The target is a methyltransferase FkbM domain-containing protein from Bacteroidota.

Target sequence: MKNSIQKIIFRYLSIENYLRLLQRLFFVMYRWGLLKNKKEYEYHYYIKNLINEGDVVIDIGANLGYYSILMSSWVGKSGVVYSVEPIALYNKIFNEKARKRKNIVLYPYALGKEEKDVTLVCSPNVGYLRTGLPHVYDSRRDGNIQTQEFTFDARMKIPSKLFSSIERLDYIKCDIEGFEYVVLSDMENIIDKFRPVVQVEVWGENEEPVKNLFKKLGYISHKLQDGLLTSDEEVIKKLSGDFLFIHTDSKSLS

Starting minibinder sequence: MSRRERRRFRRLLRAFVRISRNAIEKIREVIKEYSDGKITLDEAFRKIFKIIYDALLEFLDEADQ

Computed backbone of the complex, before any changes:
Amino acid sequence: MKNSIQKIIFRYLSIENYLRLLQRLFFVMYRWGLLKNKKEYEYHYYIKNLINEGDVVIDIGANLGYYSILMSSWVGKSGVVYSVEPIALYNKIFNEKARKRKNIVLYPYALGKEEKDVTLVCSPNVGYLRTGLPHVYDSRRDGNIQTQEFTFDARMKIPSKLFSSIERLDYIKCDIEGFEYVVLSDMENIIDKFRPVVQVEVWGENEEPVKNLFKKLGYISHKLQDGLLTSDEEVIKKLSGDFLFIHTDSKSLS
Amino acid sequence: MSRRERRRFRRLLRAFVRISRNAIEKIREVIKEYSDGKITLDEAFRKIFKIIYDALLEFLDEADQ
Repeated sequence: MKNSIQKIIFRYLSIENYLRLLQRLFFVMYRWGLLKNKKEYEYHYYIKNLINEGDVVIDIGANLGYYSILMSSWVGKSGVVYSVEPIALYNKIFNEKARKRKNIVLYPYALGKEEKDVTLVCSPNVGYLRTGLPHVYDSRRDGNIQTQEFTFDARMKIPSKLFSSIERLDYIKCDIEGFEYVVLSDMENIIDKFRPVVQVEVWGENEEPVKNLFKKLGYISHKLQDGLLTSDEEVIKKLSGDFLFIHTDSKSLS
Repeated sequence: MSRRERRRFRRLLRAFVRISRNAIEKIREVIKEYSDGKITLDEAFRKIFKIIYDALLEFLDEADQ
């Protein structure tokens, strides 16, 4: 059933319309609680407990607005969501869904250590679209650009400059496929000043640099296990999913 | 079911009926265009798919309120 239906859908449905449908389905299923018991979505339900009305939040790698739009509802009219997403197609679909939300500011940039034009690449599965995140093209990592299935042009900005005027910061969500350390280390002074809760998707060789950065800043690493946070490193080593970094002086855990 | 949940469900039922009636009427118009020879079968199928897709999006937007 899955393969036959997918083939028919992709015959008559552009990638844009497919992504739009996925986005709308997510928000309906989230609202009706149909995703509560799914491991992939445990953070989407849990972090509502950590974000309060009036909060200032940053969503780095906002994609189609899965976190940003939820956060917009949680922070309310007195709060603000700063969303960062470089892909123009994703911005279009994000903005369509968020059109009545006055508390979202969407920045259409990639983040990095330089201000320059970059090419982003994404490689979906053959015959099926997957939800992989794009990454900045690097000829040493990616090989010949002509063999990539999707490329996107974007402007790269330095995050500490982009957010230099911010006067409050309560939460950061960061998911940008291997650039997390570069971005978060550039934001070190902002993070040290405001001590936000930080949610990060990171794995492999990027994991230890990010953990060490937050340890230096007085943070404790956590992950969700069965709806509860754990800071036990032996348990964390066995868990998949995002890290949640919380400062030792934070009221979020008290 | 709570009072709020019953009201939400009734609103969605009304939206479903309205959206479905509108979509069926648009589909009937496309079928007439095809029967009258004004469009090809492929054109009719593409129009019908778009009508169904737009109706689905409208319903999902209603369900997310």

All structures and outcomes described here are computed predictions, and none has been verified by measurement.

## Trial 1: R8Y, Y53N, D64L, Q65K

Binder Arg8 lies against target Arg31 and Trp32, and binder Tyr53 against target Leu13 and Asn17. Binder Asp64 forms a salt bridge with target Lys97, while the terminal Gln65 makes a backbone hydrogen bond to target Arg31.

The variant is predicted to be a weaker binder, so the starting design remains the parent sequence. Binder Tyr8 hydrogen-bonds to target Trp32, and binder Leu64 meets target Arg24, Phe27 and Val28. Losing the salt bridge and a hydrogen bond to the backbone of target Asn17 may outweigh these gains.

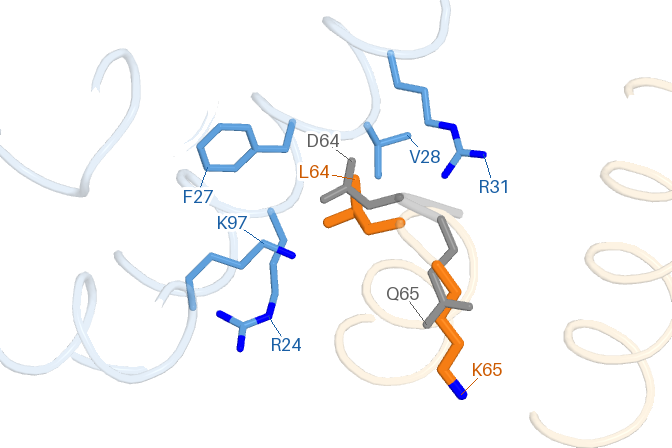
D64L and Q65K near target Phe27, Arg31 and Lys97, with old side chains gray, new ones orange and target residues blue. The close-ups each come from a single predicted structure, whose polar contacts are dashed; the description keeps to bonds found in a majority of the models.

## Trial 2: F45M, Q65K

Phe45, in the binder's second helix, only grazes target Tyr12. Binder Gln65 bonds to target Arg31 through the backbone.

The variant is predicted to associate more readily and becomes the parent sequence. Binder Met45 settles against target Tyr12, which also gains a hydrogen bond from binder Asp42, and the terminal backbone bond persists. Flexible methionine may fit the ring better, although neither edit is tested alone.

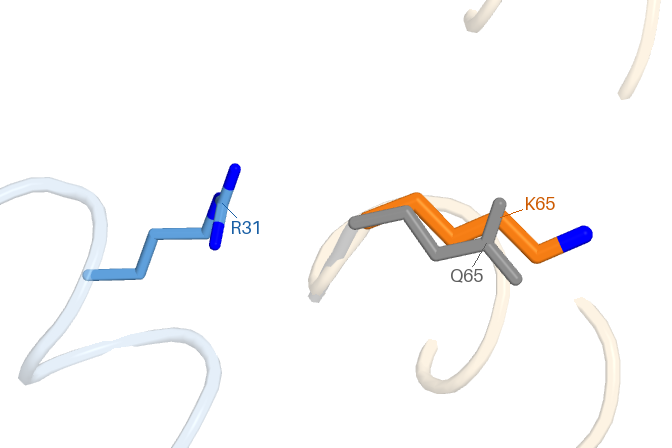
Q65K beside target Arg31.

## Trial 3: D42P, F49I, D64F

Binder Asp42 bonds to target Arg11 and Tyr12, binder Phe49 covers target Tyr12 and Leu13, and binder Asp64 pairs with target Lys97.

With these edits in place, predicted binding is far worse, and they are dropped. The binder cannot be placed reliably on the target. Removing two salt bridges and putting proline into a helix are plausible causes.

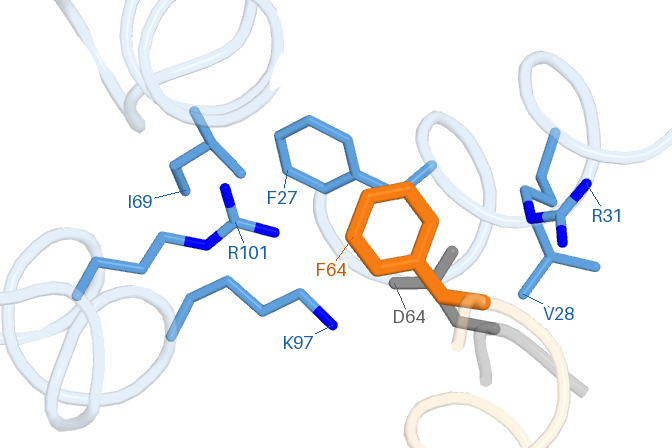
D64F near target Phe27, Val28, Arg31 and Lys97.

## Trial 4: R8Y

Arg8, in the binder's first helix, touches target Trp32 and sits near another positive charge, target Arg31.

One would expect this variant to bind more tightly than the parent sequence, and the edit is kept. Binder Tyr8 rests against target Arg31 and hydrogen-bonds to target Trp32. Exchanging repulsion for these contacts probably explains the gain, even though the binder's own Arg11 now approaches target Arg31 and a few other contacts lapse.

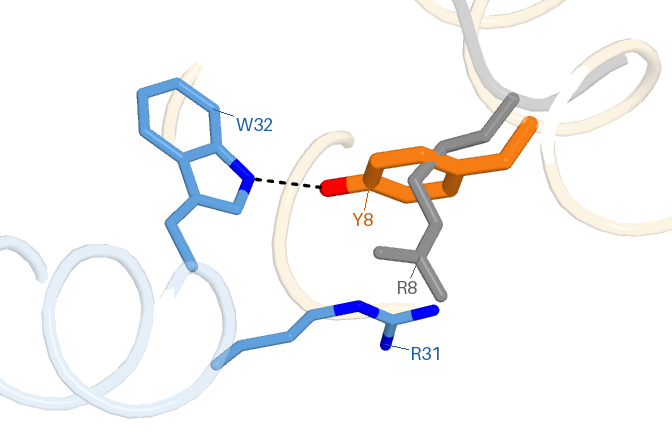
R8Y beside target Arg31 and Trp32.

## Trial 5: F49M, Y53T, L60F

Along the second helix, binder Phe49 touches target Tyr12 and Leu13, binder Tyr53 touches target Leu13, Asn17 and Leu21, and binder Leu60 touches target Arg24, Leu25 and Val28.

The combined change helps predicted binding and is carried forward. Binder Met49 additionally reaches target Ile9, and binder Phe60 reaches target Leu21. Binder Thr53 preserves the tyrosine's packing without its hydrogen bond. Broader coverage of this hydrophobic surface is the likely benefit, but the edits cannot be credited separately.

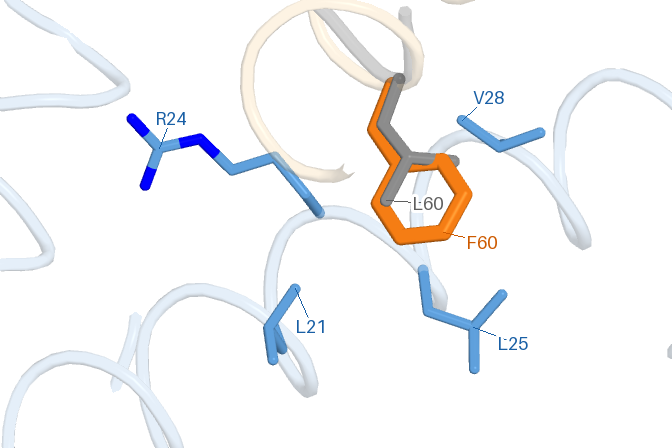
L60F among target Leu21, Arg24, Leu25 and Val28.

## Trial 6: Y8M, R46V, M49V, T53M

Binder Tyr8 hydrogen-bonds to target Trp32. Binder Arg46, Met49 and Thr53 together cover target Ile9, Tyr12, Leu13, Asn17 and Leu21.

The variant is modelled as a far weaker binder, and the parent sequence stands. No dependable bound arrangement emerges. Methionine cannot replace the tyrosine hydroxyl, and the short, branched valines may weaken both the packing and the helix.

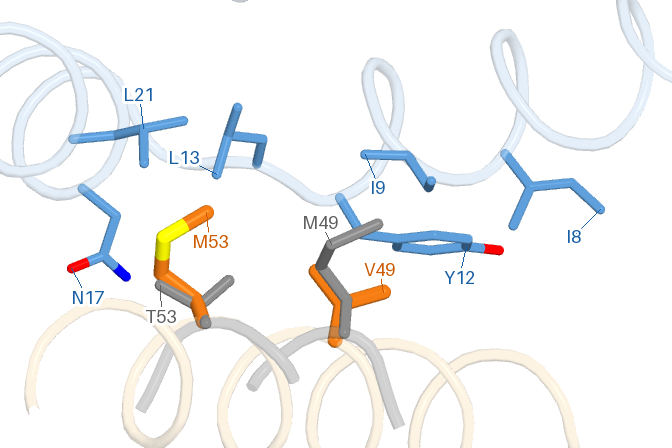
T53M and M49V near target Ile9, Tyr12, Leu13, Asn17 and Leu21.

## Trial 7: E29A, L41F, K50T, L57V

Binder Glu29, in the first helix, and Leu41 and Lys50, in the second, have no lasting contact with the target. Binder Leu57 lies against target Arg20, Leu21 and Arg24.

The variant is computed to associate more readily and becomes the parent sequence. Binder Thr50 hydrogen-bonds to target Asn17, binder Phe41 brushes target Tyr12, and binder Val57 retains both arginine contacts. Binder Asp54 and Asp61 gain salt bridges to target Arg20 and Lys97, respectively. These polar interactions may more than repay the reduced packing against target Leu21.

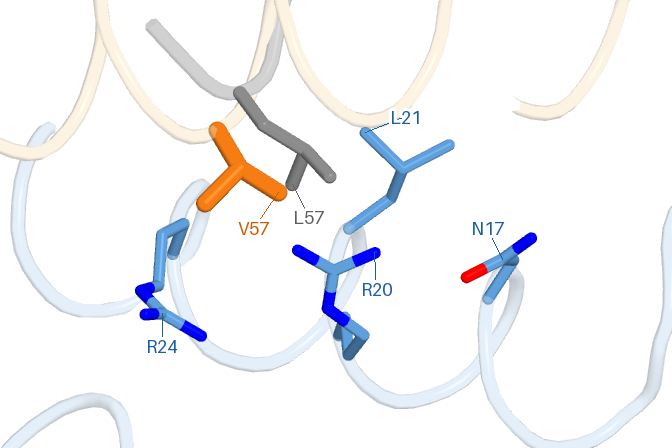
L57V near target Asn17, Arg20, Leu21 and Arg24.

## Trial 8: F41P, D42E, M49R, L56S

Binder Phe41, Asp42 and Met49 lie around target Tyr12, with the aspartate also pairing with target Arg11. Binder Leu56 touches target Leu21.

With these edits in place, the design is predicted to bind far worse and is set aside. Binder Pro41, Glu42 and Arg49 make no persistent contacts, and binder Ser56 only skims target Leu21. Neighbouring contacts disappear too, suggesting that a proline in the helix and a charge facing hydrophobic residues loosen this end of the interface.

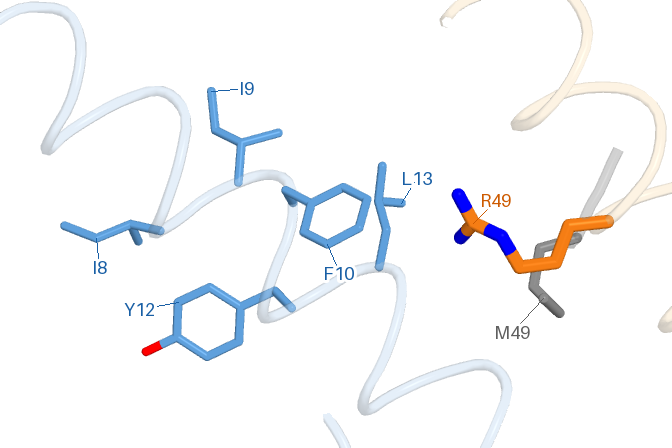
M49R near target Ile9, Tyr12 and Leu13.

## Trial 9: F41I, D64H

Binder Phe41 lightly touches target Tyr12. Binder Asp64 rests on target Phe27 and pairs with target Lys97.

One would expect this variant to bind far more weakly, so the parent sequence is retained. The binder shifts, its Ile41 makes no lasting contact, and its Met49 leaves target Ile9. Binder His64 hydrogen-bonds to target Lys97, which may be a poor substitute for the salt bridge.

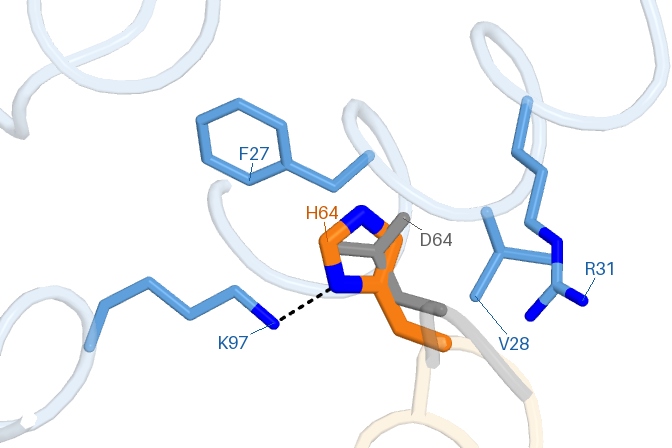
D64H near target Phe27, Val28, Arg31 and Lys97.

## Trial 10: D42K, T53Q, F60W

Binder Asp42 bonds to target Arg11 and Tyr12, binder Thr53 contacts target Asn17 and Leu21, and binder Phe60 contacts target Arg24 and Val28.

The change severely hurts predicted binding and is not kept. The placement of the binder is uncertain. Lysine would probably repel target Arg11, and the other two enlarged side chains may crowd the interface.

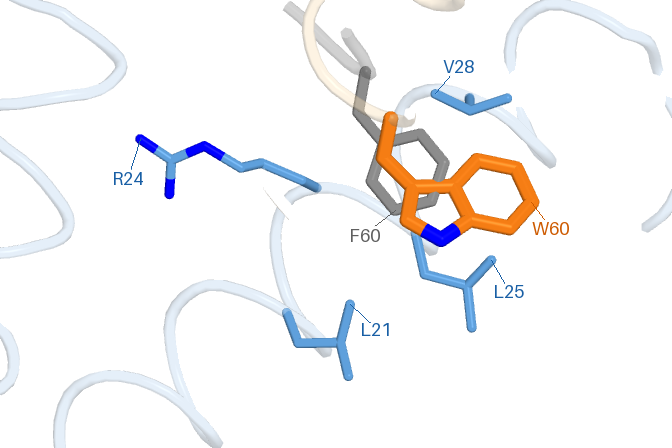
F60W among target Leu21, Arg24, Leu25 and Val28.

## Trial 11: R6E, F9I, F60L, K65Q

Binder Arg6 and Phe9, in the first helix, do not consistently touch the target. Binder Phe60 lies on target Arg24 and Val28, and binder Lys65 makes a backbone bond to target Arg31.

The variant is predicted to be about as effective a binder as the parent sequence, which stays in place. Binder Leu60 keeps the same partners, suggesting that either hydrophobic residue serves. Backbone bonds to target Arg31 are lost, but a new salt bridge to it from binder Asp64 may compensate.

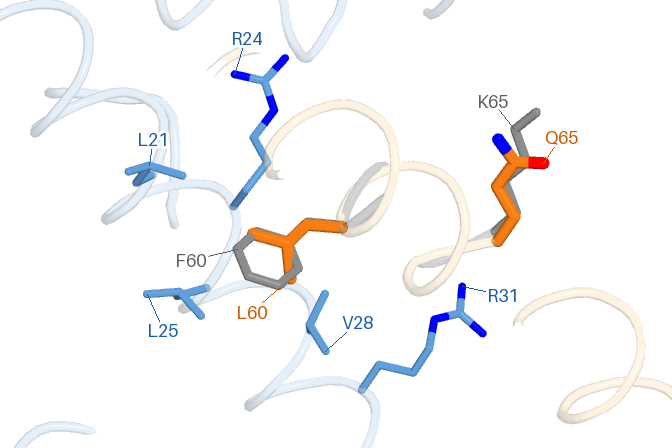
F60L and K65Q near target Arg24, Val28 and Arg31.

## Trial 12: Y8A, R46F, M49L

Binder Tyr8 hydrogen-bonds to target Trp32, binder Arg46 leans on target Tyr12, and binder Met49 spans target Ile9, Tyr12 and Leu13.

The variant is predicted to associate far less readily than the parent sequence and is discarded. Binder Phe46 still meets target Tyr12, but binder Ala8 loses target Trp32 and binder Leu49 misses target Ile9. Shorter reach at both sites may account for the decline.

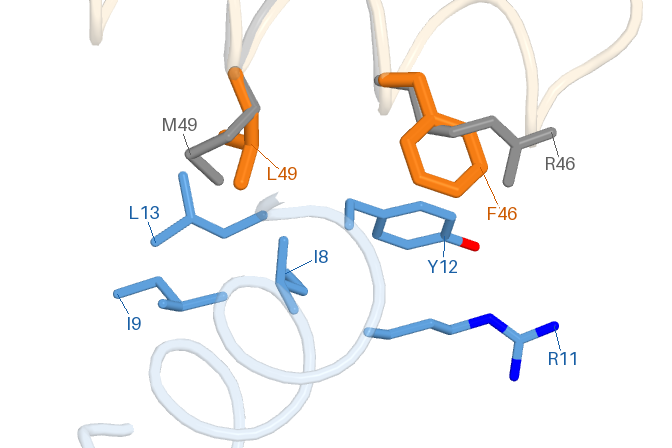
M49L and R46F near target Ile9, Arg11, Tyr12 and Leu13.

## Trial 13: M45F, K65I

Binder Met45 sits against target Tyr12, and binder Lys65 bonds to target Arg31 through the backbone.

With these edits in place, modelled binding is far worse, and the parent sequence is unchanged. Both contacts survive, but binder Asp42 loses its hold on target Arg11 and Tyr12. The rigid phenylalanine may disturb that polar cluster, in keeping with trial 2, although binder position 65 changes in both trials.

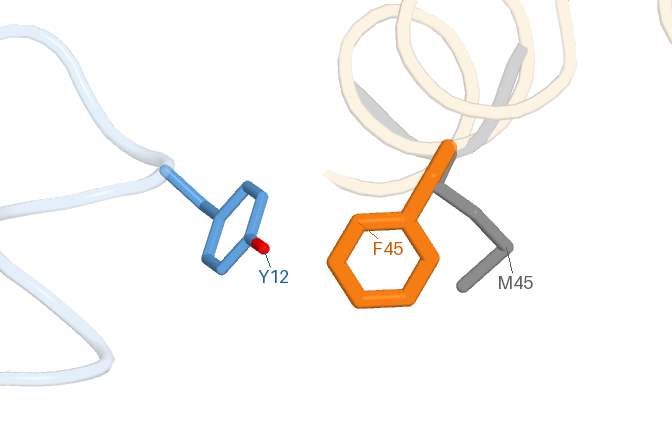
M45F beside target Tyr12, with the old binder laid onto the new pose.

## Trial 14: F41L, D54G, A63P

Binder Phe41 grazes target Tyr12, and binder Asp54 pairs with target Arg20. Binder Ala63 touches target Val28 and makes a backbone bond to target Arg31.

One would expect far weaker binding than with the parent sequence, and the edits are dropped. No reliable complex is obtained. Glycine removes the charge needed for the salt bridge, and both glycine and proline probably destabilize the second helix.

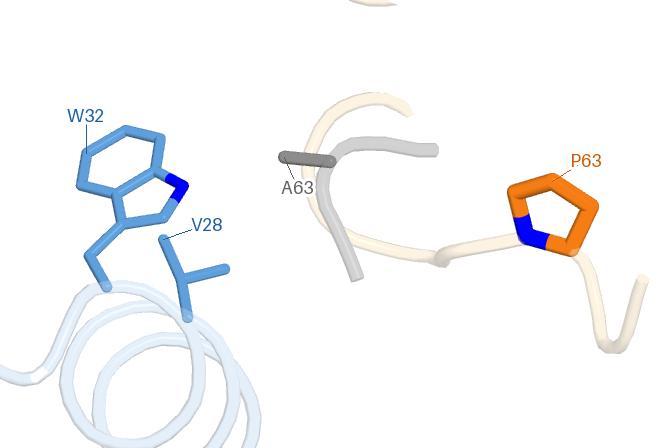
A63P near target Val28 and Trp32, with the variant laid onto the earlier design's pose.

## Trial 15: V57Q, F60D

Binder Val57 rests against target Arg20 and Arg24, and binder Phe60 against target Arg24 and Val28.

The change greatly hurts predicted binding and is rejected. The bound geometry is too uncertain to assign contacts. Despite its positive charge, this patch seems to need nonpolar partners for the valine and the arginines' hydrocarbon stems.

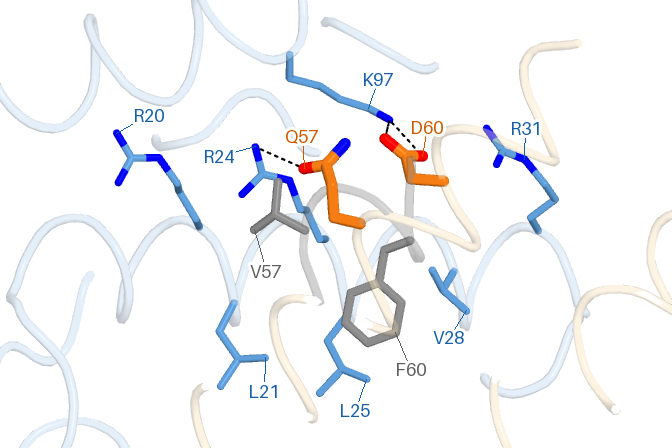
F60D and V57Q near target Arg20, Leu21, Arg24 and Val28.

## What the predictions favor

The best design comes from trial 7 and is predicted to bind far better than the start, with a confidently modelled interface. It carries R8Y, E29A, L41F, F45M, F49M, K50T, Y53T, L57V, L60F and Q65K.

Final sequence: MSRRERRYFRRLLRAFVRISRNAIEKIRAVIKEYSDGKITFDEAMRKIMTIITDALVEFFDEADK

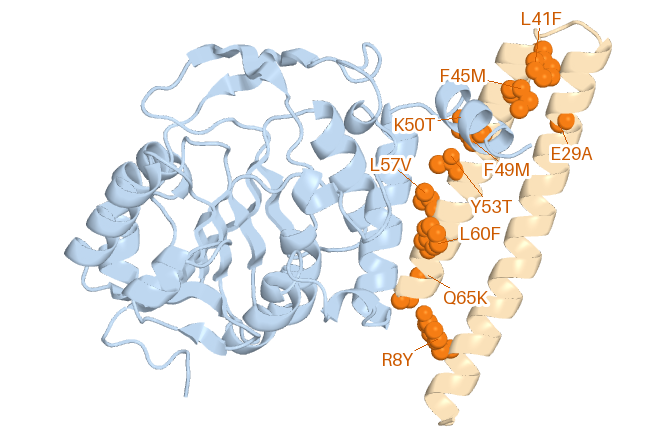
The final complex, with the target pale blue, the binder pale orange and side chains that differ from the start as orange spheres.

The predictions favor an interface carried by the binder's second helix. Flexible methionines at binder positions 45 and 49 suit the patch around target Tyr12, and threonines at 50 and 53 suit target Asn17. Nonpolar residues at binder positions 56, 57, 60 and 63 cover the stretch from target Arg20 to Val28, with leucine or phenylalanine apparently acceptable at 60. Around this core, binder aspartates 42, 54, 61 and 64 pair with target Arg11, Arg20, Arg24 and Lys97. On the first helix, tyrosine is favored over arginine at position 8, facing target Arg31 and Trp32, the only preference tested by a lone edit.

The combined edits suggest avoiding loss of those aspartates, charges at binder positions 49 and 60, phenylalanine at 45, and proline or glycine within the second helix.